# An antibody Fv against a SAF domain-containing protein

The target is a SAF domain-containing protein from a marine sediment metagenome: MPQVTEQVTFAQRLEPLQGLKLEEAVPIDGRVISALFNFPDGCYDPATGNYLVSMAVGHGSKQICPSADMLGLNNATPVFPVNQVVKANDILWAVMENADGLNPHGVSIIVTIVG

The starting Fv, with its heavy chain (HC) and light chain (LC) each numbered sequentially, is: VH: QVQLVQSGAEVKKPGSSVKVSCKASGYSVTSWYIHWVRQAPGQGLEWIGYINPLTGRKEYNQKFKDKATITADESTNTAYMELSSLRSEDTAVYYCARFDRDTSYWGQGTLVTVSS VL: DIQMTQSPSTLSASVGDRVTITCSASSSVKAVHWYQQKPGKAPKLLIYTTSNLASGVPARFSGSGSGTEFTLTISSLQPDDFATYYCHQISSTSGTFGQGTKVEVK

Folding the sequences together gives this model.
């Protein structure tokens, strides 16, 4: 039988000093095989040495990418391999925060599921 | 609509602790950072720290990192600040605040008086 | 931590005077905010992001600056403007206020 590929997208304009948890239903039975994170330019503060946007994605009660803490980068769109079995209508979630006191940042996470 | 309502004034002895509450209404406390700021009598504003109630991420002014503990409780929509080992110089009005890009929301302030 | 230093600490002025308050940061910041505080009340936002008037703030207030040097100006002081003014910066690790400038009746 042909392999089915579906994507779940979390996209958000994070306001200054905002944290959000977003939830989406898994569309098919299968396995999460990757997570892509998009960090725009401007997400690094050279005065503090800190990344300003932090993101993570999970399935139910488990954080699946990164496996611990939160991912913070600047001007980057990394793709990470994931191996997480999922069923249709399970909850995928994204946690996103913007520690920038001045600027909003447009960010996204794309989760790829094969079934 | 957005309001921050703080617990009432406290009188404490040196060496004791106090926990000030800051209840948010008109929004979910998990959606925005909460800051704590104090003002001693006749003095300026001092930033104590903040919490992101969604993630538990905290930052403290170095001056207060061994004095203050900032927490939040999503189920009651409330942020807290606990001050330990109180001294007379900790007498101040303590504010919680939310700083948006173009507006700010302040609690009414909580007077903590430390005297023997 | 970034330190914010205001000048002057106290300023005596008369109604109608032009008032200028400065704020110096210990290292470069992208912007500052200005607050007004009257006795017994929480601070009120006047200027956000260096130069933008907050809602309901009279046009006699203005802000400018960049880098480490920022200025609040009151073009013609009014009786309601006798108060203490604070500059403020927010970063991922701090939310520092200046020590304040008291504007009082001459």
């Amino acid at each position: 039988m042909p392999q089915v590929t579906e994507q779940v997208t979390f996209a958000q304009r994070l306001e200054p000093l905002q944290g959000l948890k977003l939830e989406e239903a898994v569309p098919i039975d299968g396995r999460v095989i990757s997570a892509l994170f998009n960090f725009p330019d401007g997400c690094y503060d050279p005065a503090t040495g800190n990344y300003l946007v932090s993101m993570a994605v999970g399935h139910g009660s488990k954080q699946i990418c990164p496996s611990a803490d939160m991912l913070g980068l600047n001007n980057a769109t990394p793709v990470f391999p994931v191996n997480q079995v999922v069923k249709a209508n399970d909850i995928l979630w994204a946690v996103m925060e913007n520690a920038d006191g001045l600027n909003p940042h447009g960010v996204s996470i794309i989760v790829t599921i094969v079934g | 609509q957005v309001q921050l309502v703080q617990s009432g004034a406290e009188v404490k002895k040196p060496g004791s602790s106090v926990k000030v509450s800051c209840k948010a209404s008109g929004y979910s406390v998990t959606s925005w950072y909460i800051h704590w700021v104090r003002q001693a009598p006749g003095q300026g504003l001092e930033w104590i720290g903040y919490i992101n109630p969604l993630t538990g991420r905290k930052e403290y002014n170095q001056k207060f990192k061994d004095k203050a503990t900032i927490t939040a409780d999503e189920s009651t929509n409330t942020a807290y600040m606990e001050l330990s080992s109180l001294r007379s110089e900790d007498t101040a009005v303590y504010y919680c605040a939310r700083f948006d890009r173009d507006t700010s929301y302040w609690g009414q302030g909580t007077l903590v008086t430390v005297s023997s | 931590d970034i330190q914010m230093t205001q000048s002057p600490s106290t300023l005596s002025a008369s109604v109608g005077d032009r008032v200028t308050i400065t704020c110096s940061a210990s290292s470069s910041v992208k912007a500052v905010h200005w607050y007004q505080q009257k006795p017994g009340k929480a601070p009120k936002l006047l200027i956000y992001t260096t130069s933008n008037l907050a809602s309901g703030v009279p046009a006699r207030f203005s802000g400018s600056g960049s880098g480490t040097e920022f200025t609040l100006t009151i073009s013609s002081l009014q009786p309601d403007d006798f108060a203490t003014y604070y500059c403020h910066q927010i970063s991922s690790t701090s939310g520092t206020f200046g020590q304040g400038t008291k504007v009082e009746v001459k």

All structures and binding outcomes here are computed, and none has been measured.

## CDR-H1 and CDR-H2 at Gly19 and Glu97

The first trial is HC S31D. HC Ser31, in CDR-H1, forms a backbone-to-backbone hydrogen bond with the target's Gly19 (residues named without a chain are the target's). The change yields a binder predicted to grip more firmly than the starting design. HC Asp31 keeps the bond and also rests against Leu20, though that contact need not be the cause of the gain. This variant becomes the template, the best design so far, against which the next change is judged.

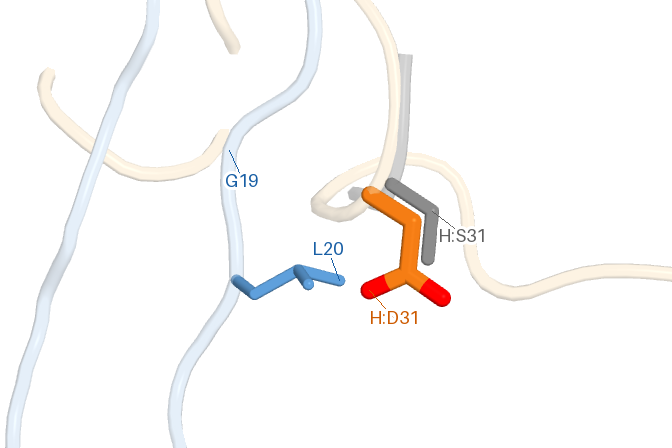
HC S31D beside Gly19 and Leu20, with the old side chain gray, the new one orange and target residues blue. Each close-up shows one of several predicted models, with close polar atoms joined by dashes; some don't hold up in repeat predictions, and the text doesn't count them.

Next comes HC T55H, in CDR-H2, where threonine lies against Glu97 and hydrogen-bonds to it. Predicted binding after the change is greatly reduced. The variant cannot be placed on the target reliably, perhaps because an imidazole ring cannot reproduce the close fit of a small hydroxyl side chain. The template stands.

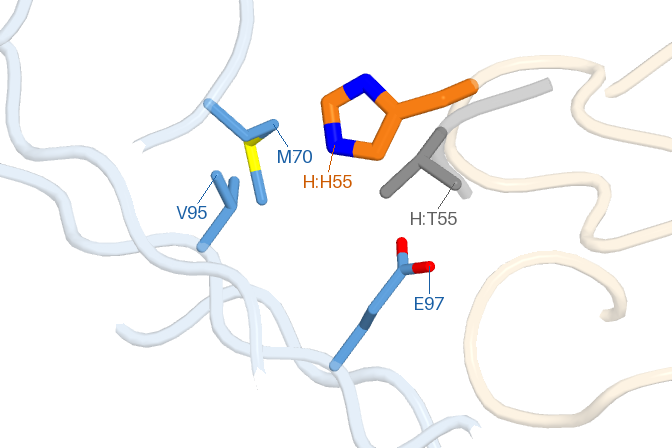
HC T55H with Met70, Val95 and Glu97.

HC Asp31 bonds to the Gly19 backbone and touches Leu20. Consider HC D31E, which worsens modeled binding. The backbone bond survives and HC Tyr33 gains a hydrogen bond to Glu97, but the Leu20 contact goes. Since the charge is the same, glutamate's extra length is the likely problem. Aspartate stays.

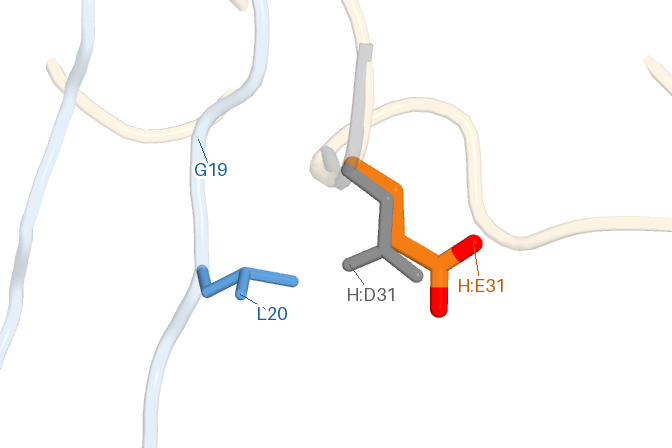
HC D31E next to Gly19 and Leu20.

## CDR-L1 and the loop around Leu102

LC K30E reverses the charge of a CDR-L1 lysine that leans on Leu102. In this variant, predicted recognition of the target is far better. LC Glu30 keeps the Leu102 contact and adds a hydrogen bond to Asn103, while HC Tyr33 picks up one to Glu97. Glutamate probably suits this loop because its methylenes can cover the leucine while its carboxylate accepts a bond from the asparagine. The change joins HC S31D in the template.

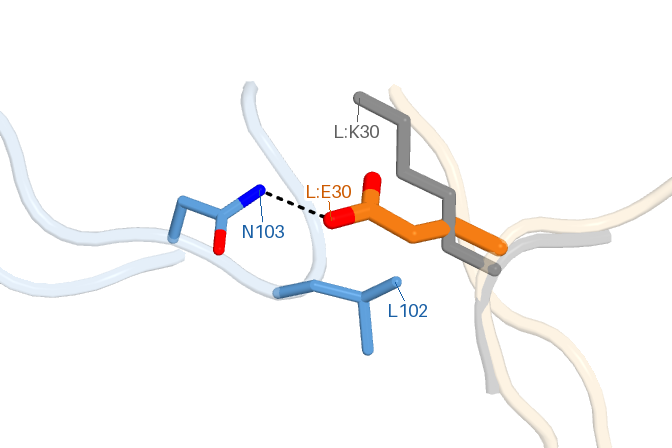
LC K30E with Leu102 and Asn103.

## The heavy chain across the target's strands

HC L54F alters a CDR-H2 leucine that nestles against Gly19, Leu20 and Val95. Where this change is made, computed affinity falls steeply. No trustworthy pose emerges. Phenylalanine is hydrophobic too, so its broad, rigid ring is presumably the wrong shape for this patch. Leucine is kept.

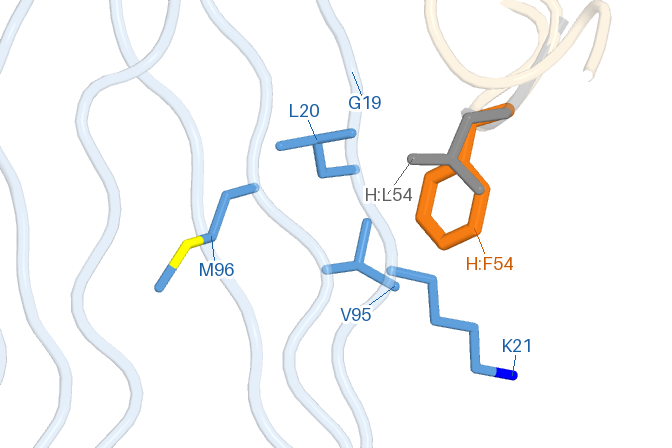
HC L54F, laid onto the earlier design's pose, with Gly19, Leu20, Lys21, Val95 and Met96.

HC T55H is now tried on the template carrying LC Glu30, again replacing the threonine that touches and hydrogen-bonds to Glu97. As modeled, it appears to impair binding severely. This time there is a pose, in which histidine lies against Met70 and has neither Glu97 contact. That suggests Met70 is no substitute for Glu97, and threonine remains.

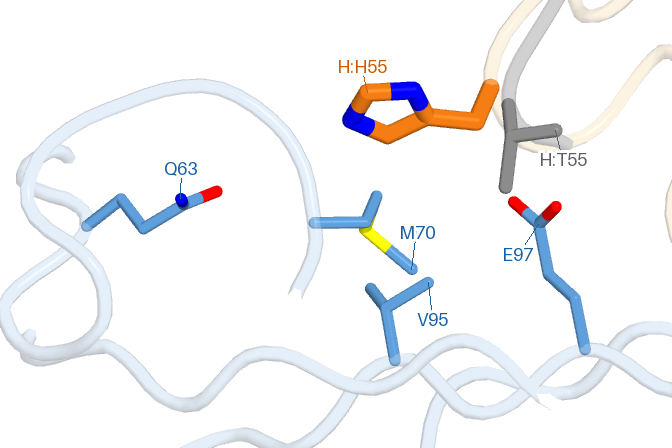
HC T55H among Gln63, Met70, Val95 and Glu97.

HC Y33F removes a hydroxyl in CDR-H1. The tyrosine pairs backbone to backbone with Leu17, contacts Leu17, Gln18 and Ala99, and hydrogen-bonds to Glu97 and the Ala99 backbone. The change yields a binder expected to hold the target more firmly than the template does.

HC Phe33 keeps the backbone pairing and lies against Leu17, Glu97 and Ala99, and HC Thr55 now reaches Met70. A buried hydroxyl must give up its bonds to water, so the two lost hydrogen bonds may have been worth less than a closer nonpolar fit. The change is carried forward.

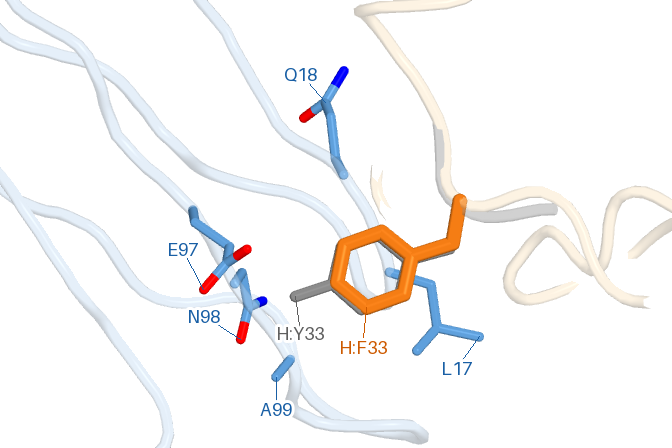
HC Y33F with Leu17, Gln18, Glu97, Asn98 and Ala99.

## Around Leu17 and Gly19

HC F99Y adds a hydroxyl to a CDR-H3 phenylalanine that only grazes Leu17. Binding after this change is predicted to be much weaker. Tyrosine just brushes Pro16 and Leu17, which explains little. Elsewhere, HC Phe33 gains contact with Gln18 and HC Asn52 with Glu97, but HC Thr55 leaves Met70 and HC Arg101 comes near the like-charged Arg13. The hydroxyl may disturb how the loop sits. The template is unchanged.

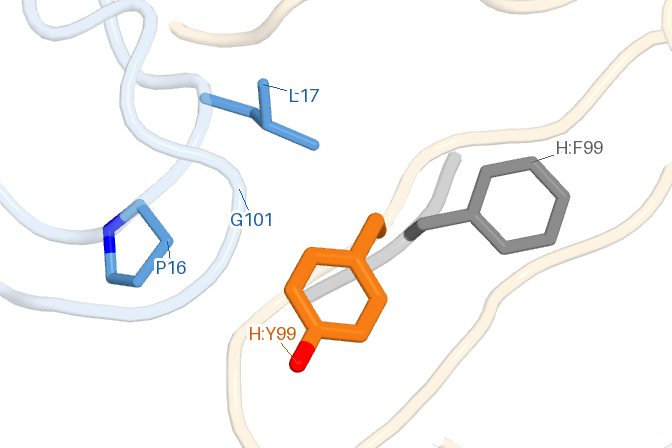
HC F99Y near Pro16, Leu17 and Gly101.

HC Leu54 spans Gly19, Leu20 and Val95. Consider HC L54V, which sharply worsens predicted binding. Valine still meets Gly19 and Val95 but loses Leu20. One carbon shorter and branched nearer the backbone, it probably cannot fill the patch, so leucine stays.

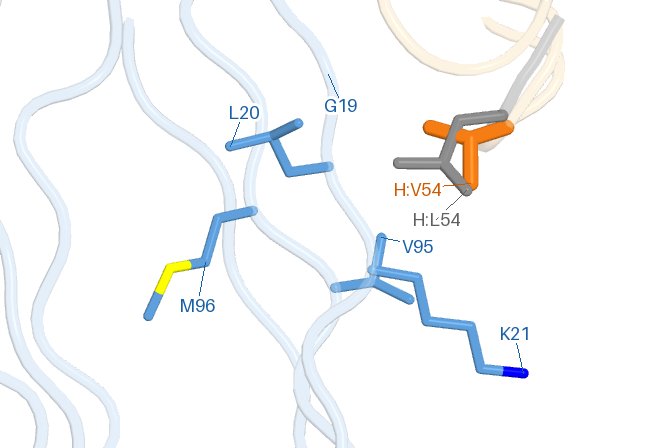
HC L54V with Gly19, Leu20, Lys21, Val95 and Met96.

LC I90T changes a CDR-L3 isoleucine that sits against Leu17 and Gly101. In this variant, modeled recognition is far poorer. Threonine still touches Gly101 and even hydrogen-bonds to its backbone, but the Leu17 contact disappears, as does that of HC Thr55 with Met70. The new bond apparently cannot repay the lost hydrophobic cover, and isoleucine is retained.

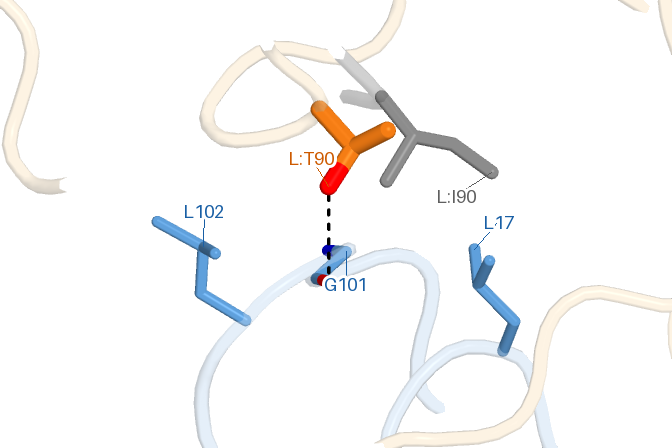
LC I90T beside Leu17, Gly101 and Leu102.

HC T30S trims a methyl group from a CDR-H1 threonine that scarcely reaches Gly19. With this change, predicted affinity is essentially preserved. Serine is just as distant, so the methyl probably contributes little. With nothing gained, the template keeps threonine.

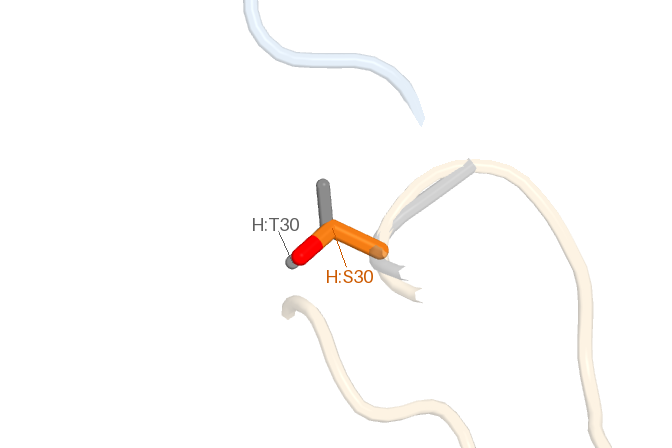
HC T30S, with no target residue close enough to be drawn.

HC L54K puts a charge in place of the leucine covering Gly19, Leu20 and Val95. In the model, it appears to damage binding badly. No dependable pose is found. Burying an ammonium group on a nonpolar patch is likely costly, and lysine also lacks leucine's branched shape. The change is dropped.

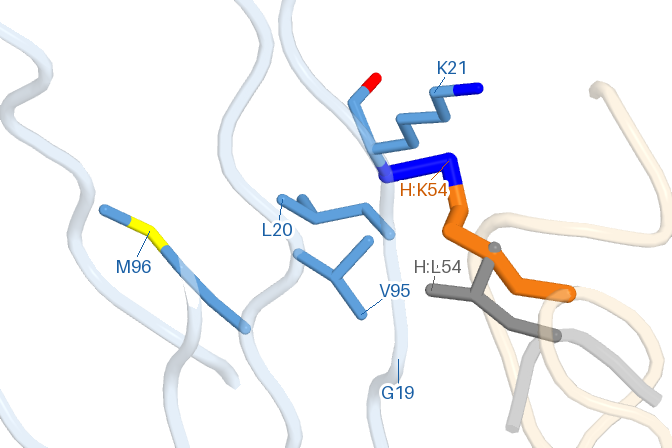
HC L54K with Gly19, Leu20, Lys21, Val95 and Met96.

HC D31T replaces the aspartate that touches Leu20 and bonds to the Gly19 backbone. It yields a binder predicted to grip about as firmly as the template. Threonine keeps the backbone bond without touching Leu20, so neither that contact nor the negative charge seems essential. The contacts do not explain why aspartate outdoes serine and glutamate yet only matches threonine. Aspartate remains.

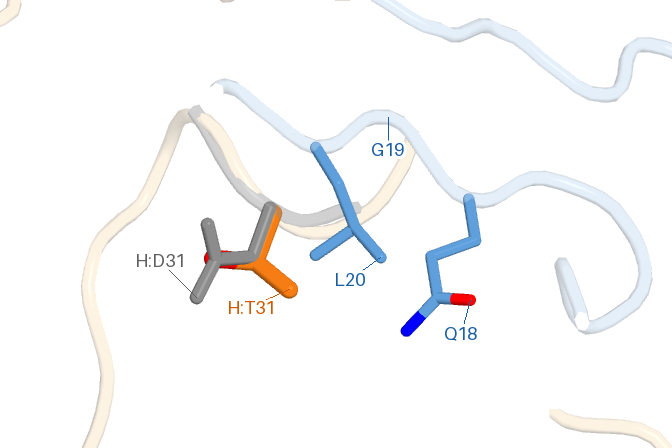
HC D31T alongside Gln18, Gly19 and Leu20.

## CDR-H2 over Glu97 and Val95

HC N52W replaces a CDR-H2 asparagine that hydrogen-bonds to Glu97. Computed binding after the change is drastically reduced. The complex has no convincing pose, plausibly because a rigid indole cannot fit among the side chains gathered around Glu97. The template stands.

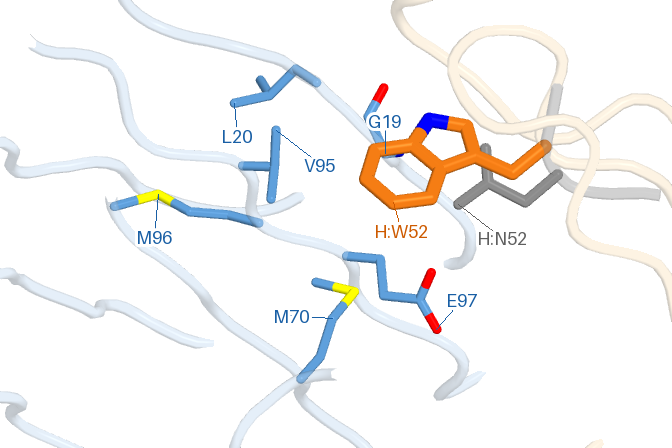
HC N52W amid Gly19, Leu20, Met70, Val95, Met96 and Glu97.

The same asparagine, with its bond to Glu97, is changed in the next trial. Consider HC N52R, which leaves predicted binding about where it is. HC Arg52 lies along Glu97 and forms a salt bridge with it, but HC Arg57 loses its own bridge and contact there. HC Phe33 also trades Glu97 for Gln18 and Asn98. The flexible arginine seems to fit, yet merely takes over an existing role. Asparagine is kept.

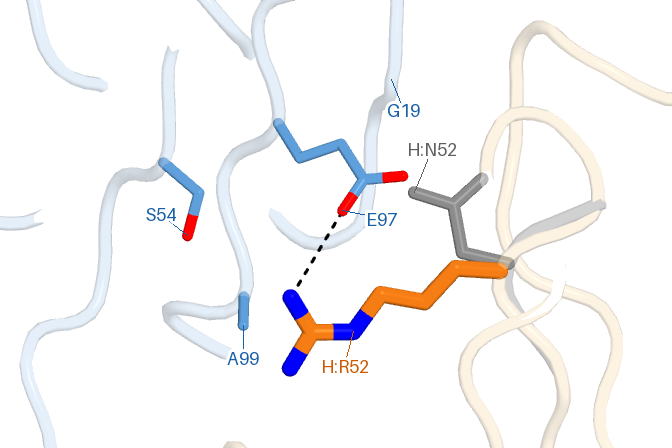
HC N52R with Gly19, Ser54, Glu97 and Ala99.

HC L54T puts a small polar residue where leucine meets Gly19, Leu20 and Val95. In this variant, recognition is predicted to be much poorer. Threonine hydrogen-bonds to the Gly19 backbone but gives up all of leucine's packing, and HC Arg57 comes away from Ala99. Taken together, the substitutions here suggest a patch that needs both leucine's shape and its hydrophobicity. Leucine stays.

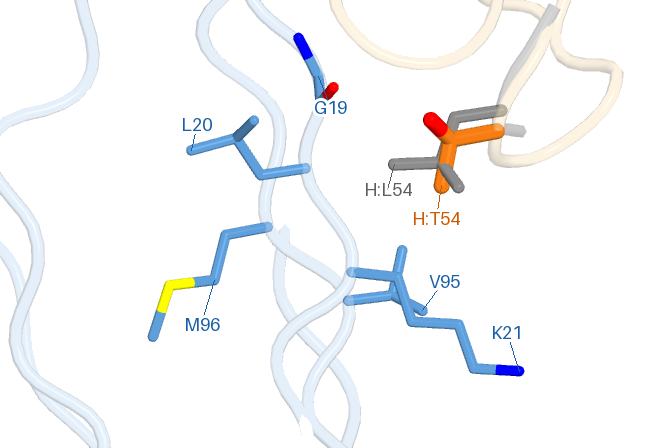
HC L54T with Gly19, Leu20, Lys21, Val95 and Met96.

## CDR-H3 and CDR-H1 at the edge of contact

HC F99Q exchanges the ring that skims Leu17 for a flexible amide. Where it is made, modeled affinity drops sharply. Glutamine hardly reaches Pro16, and the contacts of HC Thr55 with Met70, LC Ile90 with Leu17 and LC Ser92 with Ala99 are lost. As with tyrosine, HC Phe33 meets Gln18 and HC Arg101 approaches Arg13. Phenylalanine probably supports the surrounding loops in a way neither more polar residue can, and it is retained.

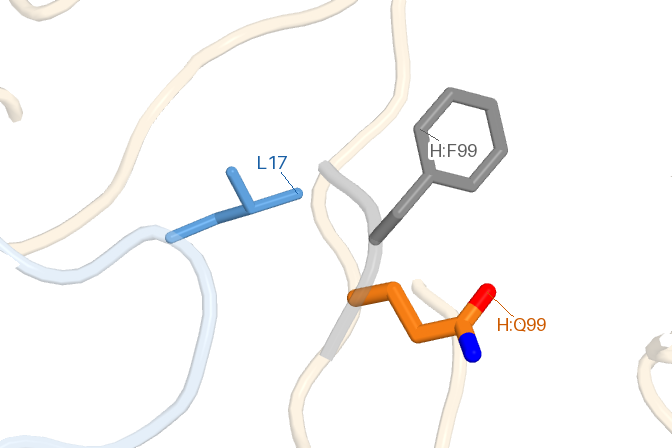
HC F99Q near Leu17.

HC T30F places a large ring where threonine makes only glancing contact with Gly19. As modeled, it appears to leave binding largely unaffected. Phenylalanine likewise stays at the margin, while HC Phe33 gains a contact with Gln18. This side chain probably points away from the target, and the change is not adopted.

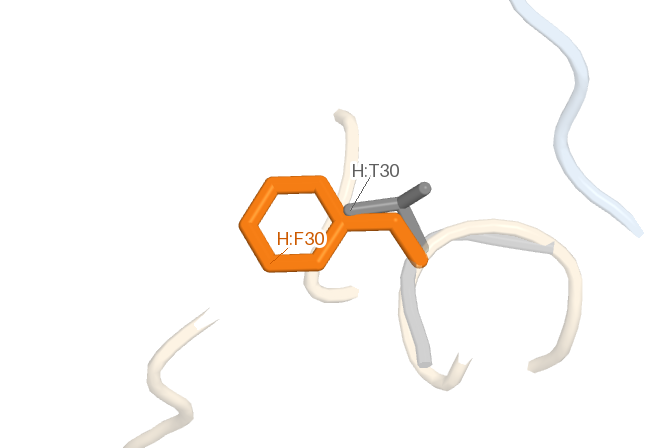
HC T30F, with no target residue near enough to be shown.

## What the target asks of a binder

The best design carries HC S31D, HC Y33F and LC K30E. It is predicted to bind far better than the starting Fv, with a confidently modeled interface.

Its sequence is: VH: QVQLVQSGAEVKKPGSSVKVSCKASGYSVTDWFIHWVRQAPGQGLEWIGYINPLTGRKEYNQKFKDKATITADESTNTAYMELSSLRSEDTAVYYCARFDRDTSYWGQGTLVTVSS VL: DIQMTQSPSTLSASVGDRVTITCSASSSVEAVHWYQQKPGKAPKLLIYTTSNLASGVPARFSGSGSGTEFTLTISSLQPDDFATYYCHQISSTSGTFGQGTKVEVK

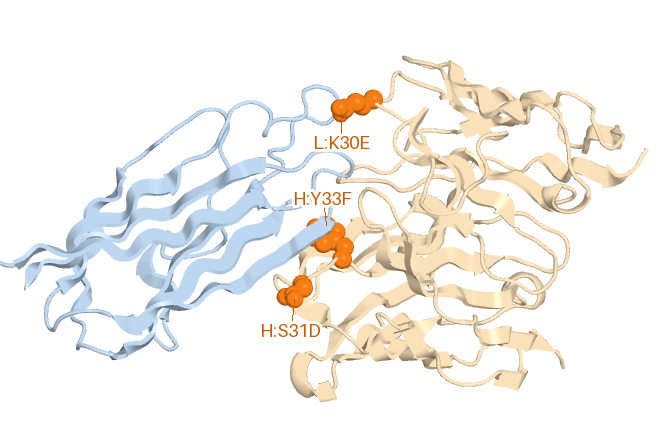
The whole final complex, with the target pale blue, the binder pale orange and the side chains that differ from the start as orange spheres.

The predictions favor a binder that holds the target's strand at Leu17 and Gly19 through the backbones of HC 33 and HC 31, with closely fitted nonpolar side chains around it. That means phenylalanine at HC 33, leucine at HC 54 over Gly19, Leu20 and Val95, and isoleucine at LC 90 against Leu17 and Gly101. HC 99 is best left as phenylalanine, despite its slight direct contact.

Among polar contacts, the models favor HC Asn52, HC Thr55 and HC Arg57 around Glu97, with arginine an even trade at HC 52. The largest predicted gain comes from glutamate at LC 30, which reaches both Leu102 and Asn103. HC 31 takes aspartate or threonine, and HC 30 tolerates small and large residues alike.

The predictions argue against bulky rings at HC 52, 54 and 55, against shortening or charging HC 54, against glutamate at HC 31, and against more polar residues at HC 99. They also warn against trading hydrophobic contact for a hydrogen bond, as threonine does at both HC 54 and LC 90.